Student: The target is an SCP2 sterol-binding domain-containing protein from Bacillota, possibly just one domain of it: MATAEELREALEDFVFRYREEPRLKVMNRDWDRVLHVAPTDLPEGHFTLRVKDGDVFLEDGAPENPDMVLRATSDLLTDLFFGDISPTEPYMKGDLRIEASEEDTMRLDVITLMIWGE

The starting binder is a nanobody: QVQLQESGGGLVQAGGSLRLSCAASGHISSNYLIGWFRQAPGKEREFVGAISLKDDTTSYADSVKDRFTISRDNAKNTVYLEMNNLKPEDTAVYYCAANRHGVFSIGFPSQYQYWGQGTQVTVSS

Predicted complex (target, then binder):
């Protein structure tokens, strides 16, 4: 089981890698969204990724009205956001769950391709 | 261009079983997912499940989990949907479809580029 600090570090690494891809800023400029990072096994390890004006920001705690919710174990989320695993296989197996609109899942698929190459 | 053809539909009593086939031909690669959808009269198409052609990993809608199984015959480019313990609410036209990308959107019909013509499954009570 990962700690909240390990998950935070992984999310900070993800924010850095997101910002290293200038195409994401352009692509997401009109896509303001709130993502709840929701570990199933770590009550103190909930976080928010906020997309605003094409950039992404990490905030502590669960958001009140998320557009998207990402649910998995703390270990899986930490490995995912560090880039050590891709989301494809855990999503197909049901270990990673995403609650999002059709439009937002399509956008997540493109972001996944740009960051994880899948 | 990918072509898909379903077969194996029919009439079955509640509690019974059927196996559907989806024969794929054309330029299909391991980057595709093959999805099964169903459409009952007056309803929108509903995701049933999918299989990755890369590694045969499967995903299922909650309503059919533990009753339906998707598998593949690698030698023949055929995907199967094995349906067990069928219920009247499973009555629908069943479609197979191919999606080249978009794992998070596997449940949305709009993400599938190629579709079969459908096969009718009718479950009597």
């Amino acid at each position: 089981m990962a700690t909240a600090e390990e998950l935070r570090e992984a999310l900070e690494d993800f924010v850095f890698r997101y910002r290293e891809e200038p195409r994401l800023k352009v692509m997401n400029r009109d896509w303001d969204r709130v993502l709840h990072v929701a570990p199933t096994d770590l009550p103190e390890g909930h976080f928010t990724l906020r997309v605003k004006d094409g950039d992404v920001f990490l905030e502590d705690g669960a958001p009140e009205n998320p557009d998207m919710v990402l649910r998995a174990t703390s270990d899986l989320l930490t490995d995912l956001f560090f880039g050590d695993i891709s989301p494809t296989e855990p999503y197909m197996k049901g270990d990673l769950r995403i609650e999002a609109s059709e439009e937002d899942t399509m956008r997540l698929d493109v972001i996944t391709l740009m960051i994880w190459g899948e | 261009q990918v072509q898909l053809q379903e077969s194996g539909g029919g009439l079955v009593q509640a509690g019974g079983s059927l196996r559907l086939s989806c024969a794929a031909s054309g330029h299909i690669s391991s980057n595709y997912l093959i999805g099964w959808f169903r459409q009952a009269p007056g309803k929108e198409r509903e995701f049933v499940g999918a299989i990755s052609l890369k590694d045969d990993t499967t995903s299922y809608a909650d309503s059919v989990k533990d009753r339906f199984t998707i598998s593949r015959d690698n030698a023949k480019n055929t995907v199967y949907l094995e349906m067990n313990n069928l219920k009247p609410e499973d009555t629908a036209v069943y479609y197979c479809a191919a999606n080249r990308h978009g794992v998070f959107s596997i449940g949305f019909p709009s993400q599938y580029q190629y579709w079969g013509q459908g096969t009718q499954v009718t479950v009597s009570s």

Where do they meet?

Tutor: The site is mostly helical, spanning target P87 to K93 and E102 to L113, with L96, I98 and E118 alongside. The binder's CDR3 loop supplies most contacts, while its L33, T57 and S59 gather around target M92. Numbering is sequential along each chain, not an antibody scheme. All structures and outcomes here are computed, and none comes from an assay. Each candidate is compared with the parent, the best design so far.

Student: Binder F104, in CDR3, sits among target P87, Y91, I98, T105, L108 and D109, and its backbone hydrogen-bonds to Y91 and D109. What does F104->Q do?

Tutor: It is expected to hurt badly, and no reliable binding arrangement emerges. A polar amide is probably a poor substitute for a ring in this largely nonpolar pocket. The parent stays.

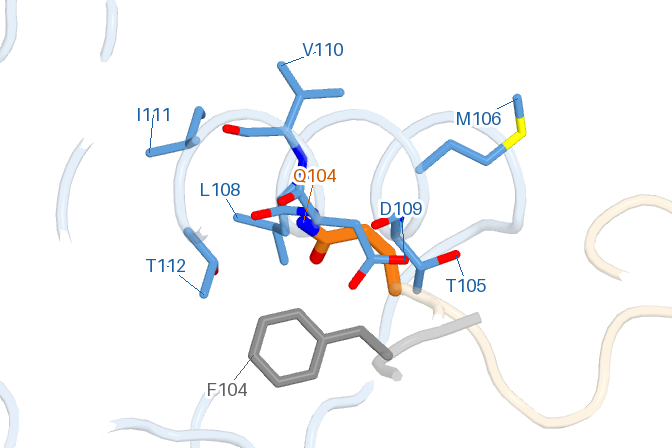
F104->Q overlaid on the parent's pose near target T105, L108 and D109, with the old side chain gray, the new one orange and target residues blue. Each close-up shows one of several predicted models, with close polar atoms joined by dashes; the description keeps to bonds found in a majority of the models.

Student: What about V103->I, S105->T and F108->I together in CDR3? V103 touches target T88, Y91 and M92, both V103 and S105 hydrogen-bond to target D109, and F108 rests against target E102 and T105.

Tutor: The predicted effect is negative, so none is kept. The binder's placement becomes uncertain, leaving no contacts to explain the loss or single out a mutation.

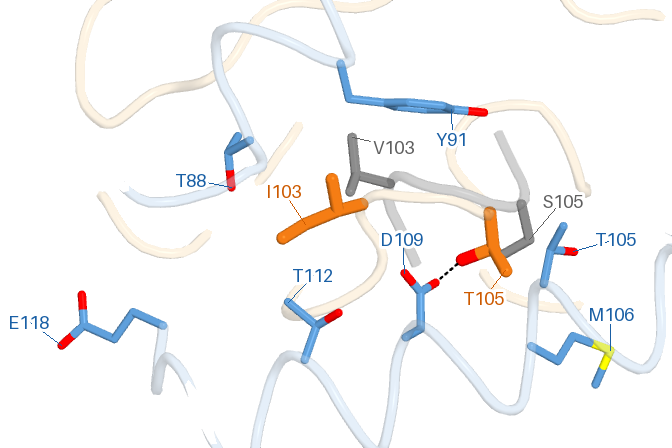
V103->I and S105->T near target T88, Y91, D109 and T112.

Student: Suppose only that ring against target E102 and T105 changes, with F108->L?

Tutor: That is expected to help, and it becomes the parent. The leucine keeps target E102 and trades T105 for M106, whose flexible, greasy side chain may suit it. Elsewhere, binder S52 reaches target M92, T57 reaches E89, and F104 exchanges I98 for L96. Binder S110 loses its hydrogen bond to target E102, and V103 leaves M92.

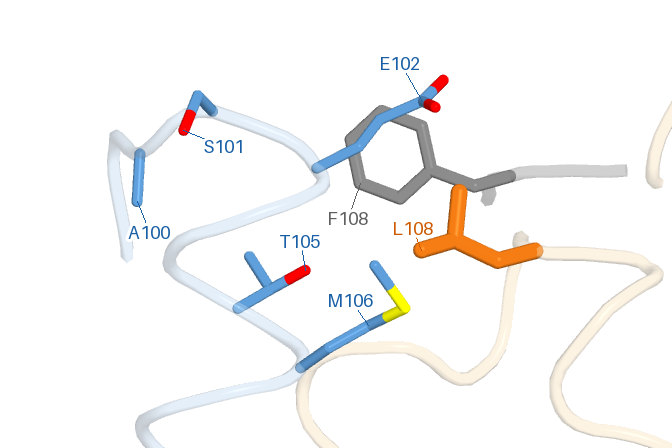
F108->L beside target E102, T105 and M106.

Student: Binder F104 now touches target P87, Y91, L96, T105, L108 and D109. How does F104->N fare?

Tutor: The predicted effect is strongly negative, with no dependable docking, and it is dropped. Asparagine is short and polar, so it likely leaves the pocket underfilled.

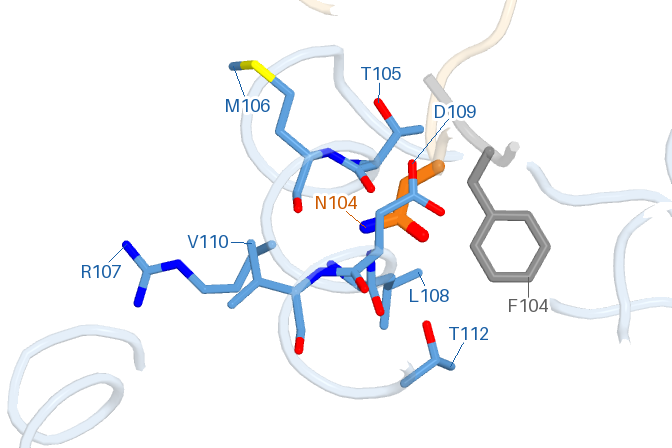
F104->N overlaid on the parent's pose near target T105, L108 and D109.

Student: Binder I106, also in CDR3, leans on target M92. And I106->Y?

Tutor: This one is expected to help and is carried forward. The tyrosine contacts both target Y91 and M92, plausibly because a broad ring can cover aromatic and methionine neighbours together. Binder S52 shifts from target M92 to a hydrogen bond with E89, and binder L33 reaches T88, though V103 leaves Y91.

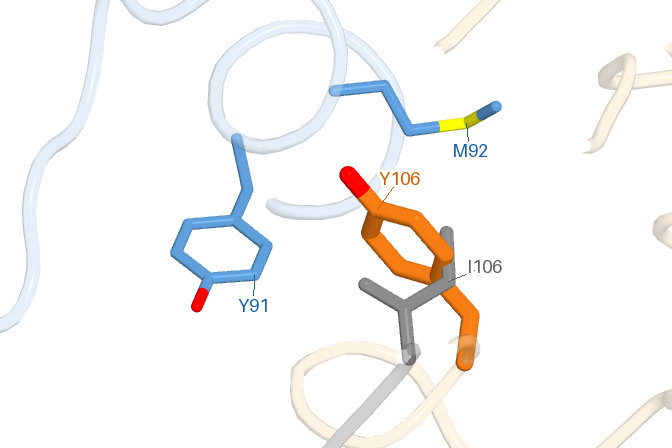
I106->Y beside target Y91 and M92.

Student: Consider F104->V, S105->R and L108->N. In the parent, these binder residues respectively fill the pocket by target Y91, hydrogen-bond to D109, and touch E102 and M106.

Tutor: Together they are expected to hurt greatly, and the parent stands. No trustworthy complex is predicted. Shrinking the pocket residue, crowding target D109 and putting an amide beside M106 could each contribute.

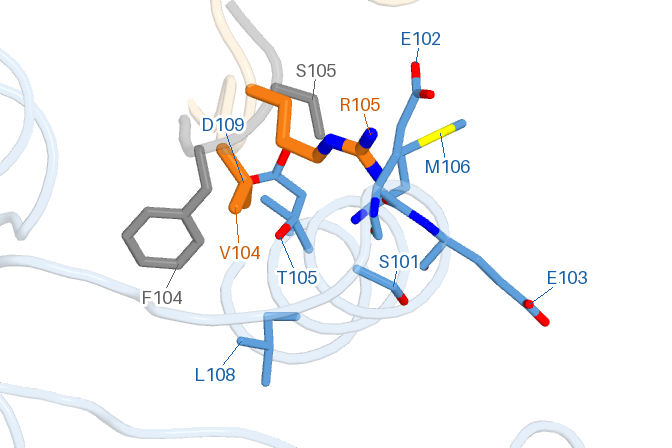
F104->V and S105->R overlaid on the parent's pose near target T105, M106, L108 and D109.

Student: What of S52->Y with F104->D? Binder S52, in CDR2, hydrogen-bonds to target E89, and F104 occupies its pocket.

Tutor: The pair has a large negative predicted effect and is discarded, with the binding position unresolved. Burying a carboxylate near target D109 is probably costly, but the tyrosine's share is unknown.

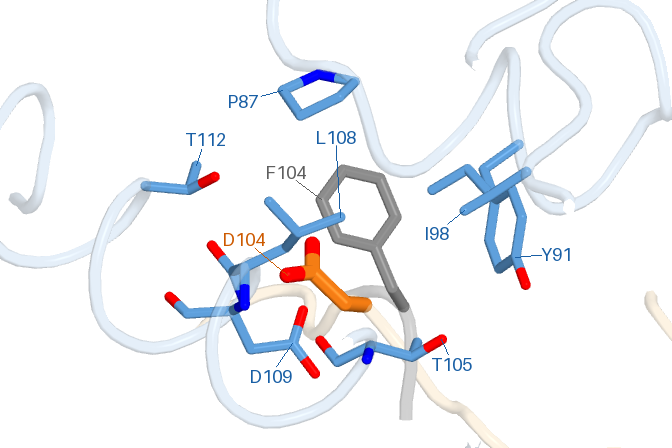
F104->D overlaid on the parent's pose near target P87, Y91, I98 and D109.

Student: Binder A50, in CDR2, only grazes target M92. What happens with A50->I?

Tutor: It is expected to hurt, so alanine stays. Isoleucine still just brushes target M92, while binder L33 loses M92 and S52 loses its hydrogen bond to E89. A few contacts appear, including binder Q111 with target M106, but the bulk seems to unsettle its neighbours without gaining a grip itself.

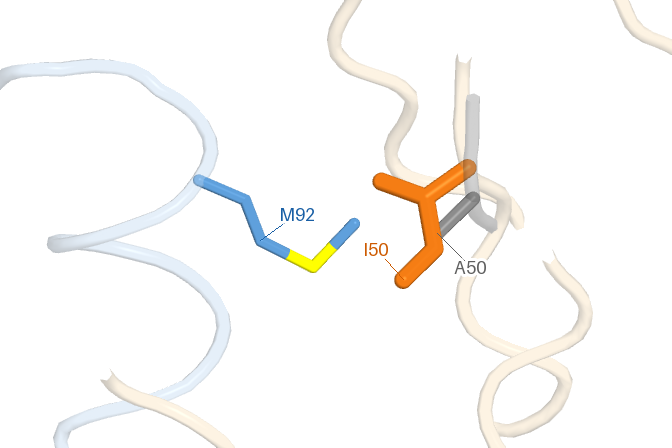
A50->I beside target M92.

Student: How about T57->R, G102->N and F104->L? Binder T57, in CDR2, touches target E89, M92 and K93, G102 in CDR3 skims D109, and F104 is in the pocket.

Tutor: The prediction is sharply negative, without a credible bound structure, and all are rejected. Leucine may not fill the space as a flat ring does, and arginine may sit poorly by target K93. These causes cannot be separated.

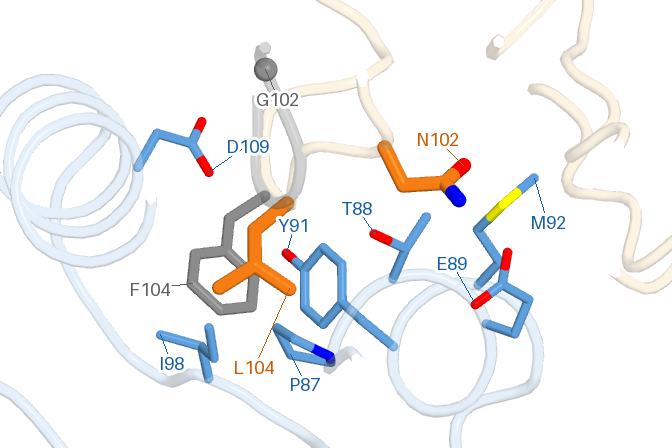
F104->L and G102->N overlaid on the parent's pose near target P87, Y91, I98 and D109.

Student: F104->Y adds a hydroxyl to the ring lying among target P87, Y91, L96, I98 and L108. What follows?

Tutor: Even that is expected to hurt severely, and the binder finds no convincing placement. The pocket may have neither room nor a partner for the hydroxyl. Phenylalanine remains.

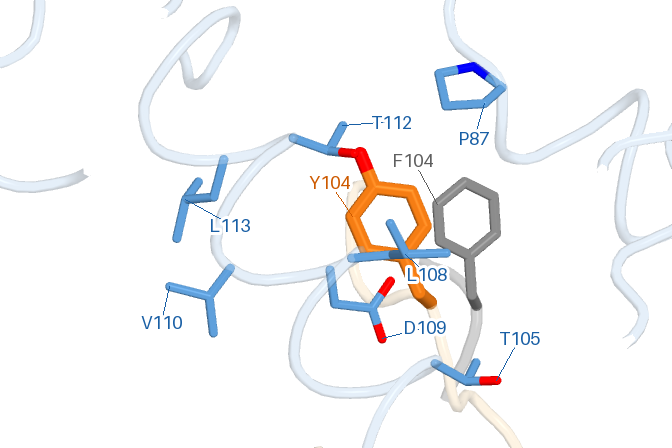
F104->Y overlaid on the parent's pose near target P87, L108, D109 and T112.

Student: Take V103->I and S105->T on the current parent. V103 touches target P87 and T88, and both binder residues hydrogen-bond to target D109, V103 through its backbone.

Tutor: The predicted effect is positive, and both are adopted. Binder I103 extends to target T112 and L113, although binder H101 loses L113. Binder T105 lies against target T105, M106 and D109. The hydrogen bonds survive, so the added carbons probably improve packing at little polar cost.

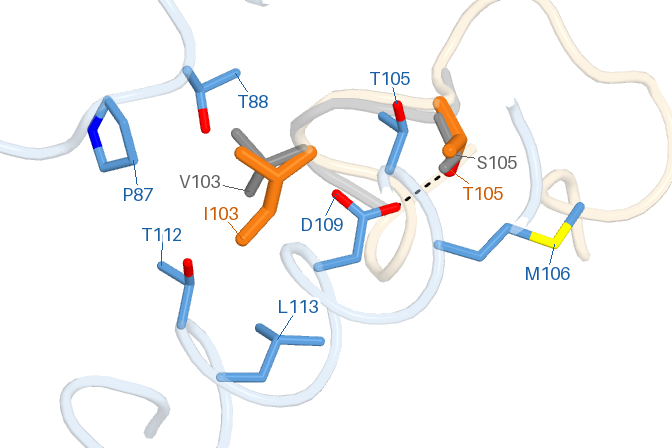
V103->I and S105->T among target P87, T88, M106, D109, T112 and L113.

Student: Binder I103 now spans target P87, T88, T112 and L113. What if it alone reverts, I103->V?

Tutor: Reverting is expected to hurt. Valine keeps target P87, T88 and the backbone bond to D109 but falls short of T112 and L113. That suggests isoleucine's extra reach matters in its own right, and it stays.

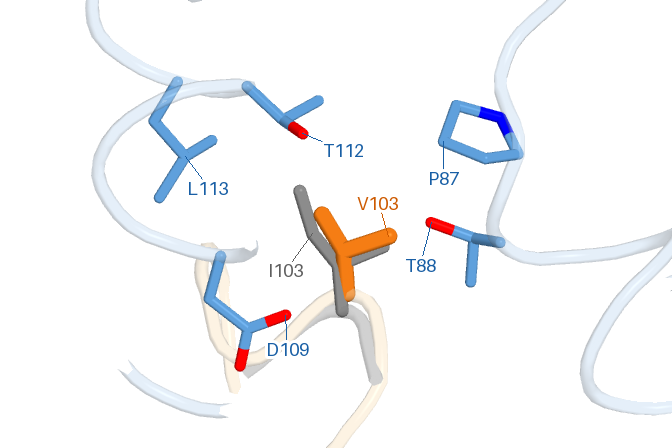
I103->V near target P87, T88, T112 and L113.

Student: And S52->D, D55->S and G102->L? Binder S52 hydrogen-bonds to target E89 and touches M92, its CDR2 neighbour D55 sits against the like-charged E89, and G102 hardly meets D109.

Tutor: The combination is expected to help and becomes the parent. Binder D52 rests against target T88 and M92, S55 only grazes E89, and L102 lightly brushes T88 and D109. Binder H101 regains target L113 and Q111 meets M106, while K54 loses its salt bridge to E89. Relieving repulsion at binder position 55 is a plausible benefit, but another acid arrives at 52, and no mutation can be credited alone.

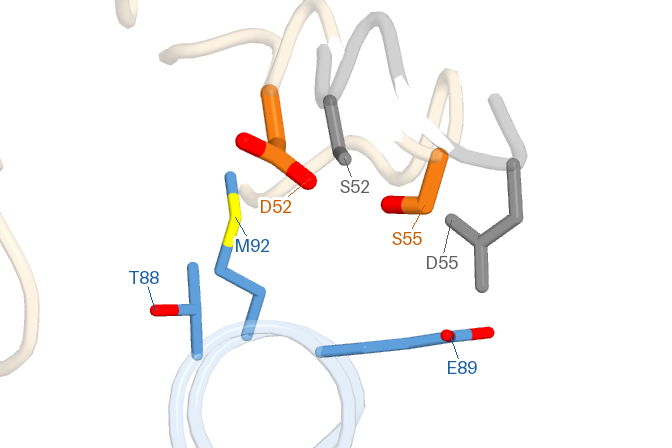
S52->D and D55->S near target T88, E89 and M92.

Student: What comes of S55->E with T105->R? Binder S55 is at the edge of target E89, and binder T105 hydrogen-bonds to target D109 while touching T105 and M106.

Tutor: A strongly negative effect is predicted, with no settled complex, so neither is kept. Glutamate may restore repulsion with target E89, and arginine may be too long for its slot despite the acidic surroundings.

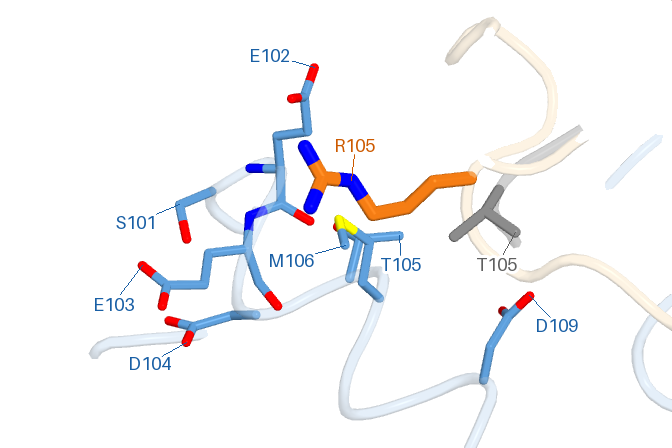
T105->R overlaid on the parent's pose near target E102, T105, M106 and D109.

Student: Binder L108 contacts target E102 and M106. Does L108->I matter?

Tutor: The predicted effect is neutral, and the parent keeps leucine. Isoleucine touches the same residues, so either shape apparently serves. All three mutations from the earlier V103->I, S105->T and F108->I candidate are thus tolerated here, suggesting that their effect depends on the rest of the binder.

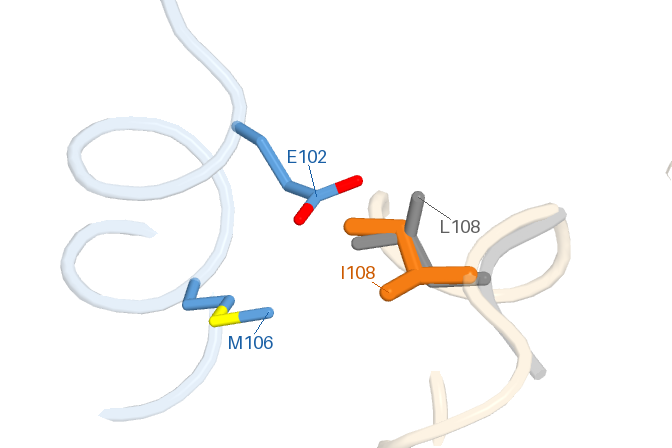
L108->I beside target E102 and M106.

Student: Binder Q113, in CDR3, has no lasting contact with the target. What about Q113->D?

Tutor: It is expected to help and joins the parent. Aspartate makes no lasting contact either, so the contacts do not explain the gain.

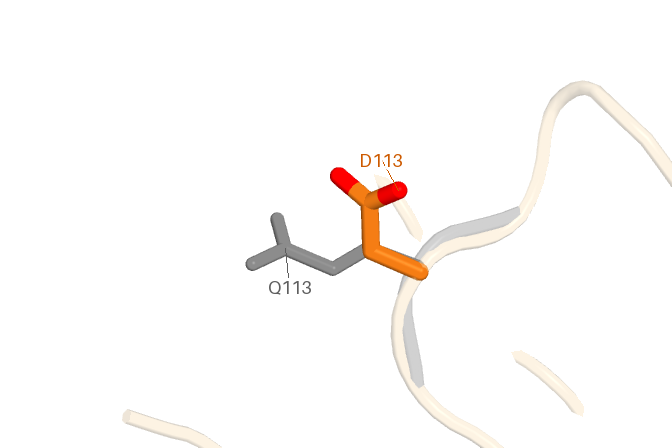
Q113->D, with no target residue close enough to be drawn.

Student: Binder F104 now touches target P87, Y91, I98, L108 and D109. How does F104->W do?

Tutor: It is expected to hurt a great deal and is not kept. Tryptophan does occupy the pocket, adding target L70, L96 and T105, plus hydrogen bonds to T112 and the backbone of L108. However, binder I103 loses side-by-side contact with target D109 and L113. The larger ring may displace the loop, so extra contacts need not mean a better fit.

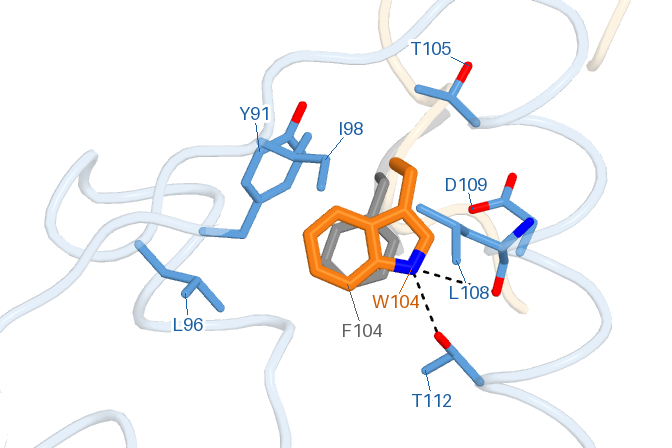
F104->W among target Y91, L96, I98, L108, D109 and T112.

Student: Which design is best overall?

Tutor: The one carrying S52->D, D55->S, G102->L, V103->I, S105->T, I106->Y, F108->L and Q113->D. It is predicted to be far better than the start, with a confidently modelled interface.

Its sequence is: QVQLQESGGGLVQAGGSLRLSCAASGHISSNYLIGWFRQAPGKEREFVGAIDLKSDTTSYADSVKDRFTISRDNAKNTVYLEMNNLKPEDTAVYYCAANRHLIFTYGLPSQYDYWGQGTQVTVSS

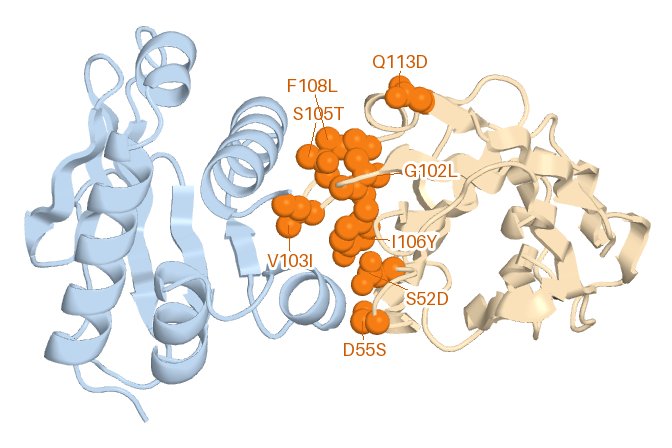
The final complex, with the target pale blue, the binder pale orange and side chains that differ from the start as orange spheres.

Student: So what does this target want from a binder?

Tutor: The predictions favor phenylalanine at binder position 104, in the pocket formed by target P87, Y91, I98 and L108. Around it, they favor isoleucine at 103 to reach target T112 and L113, and a small hydroxyl residue such as threonine at 105. Together, binder positions 103 to 105 hold target D109 by hydrogen bonds. Tyrosine at binder 106 covers target Y91 and M92, and leucine or isoleucine at 108 meets M106. Binder L33, D52, T57 and S59 complete the surround of target M92.

They argue against replacing binder F104, whether with something smaller, more polar or larger, and against isoleucine's bulk at 50. Arginine at binder 105 and an acid at 55, beside target E89, also look unfavorable, though that evidence comes only from combined mutations.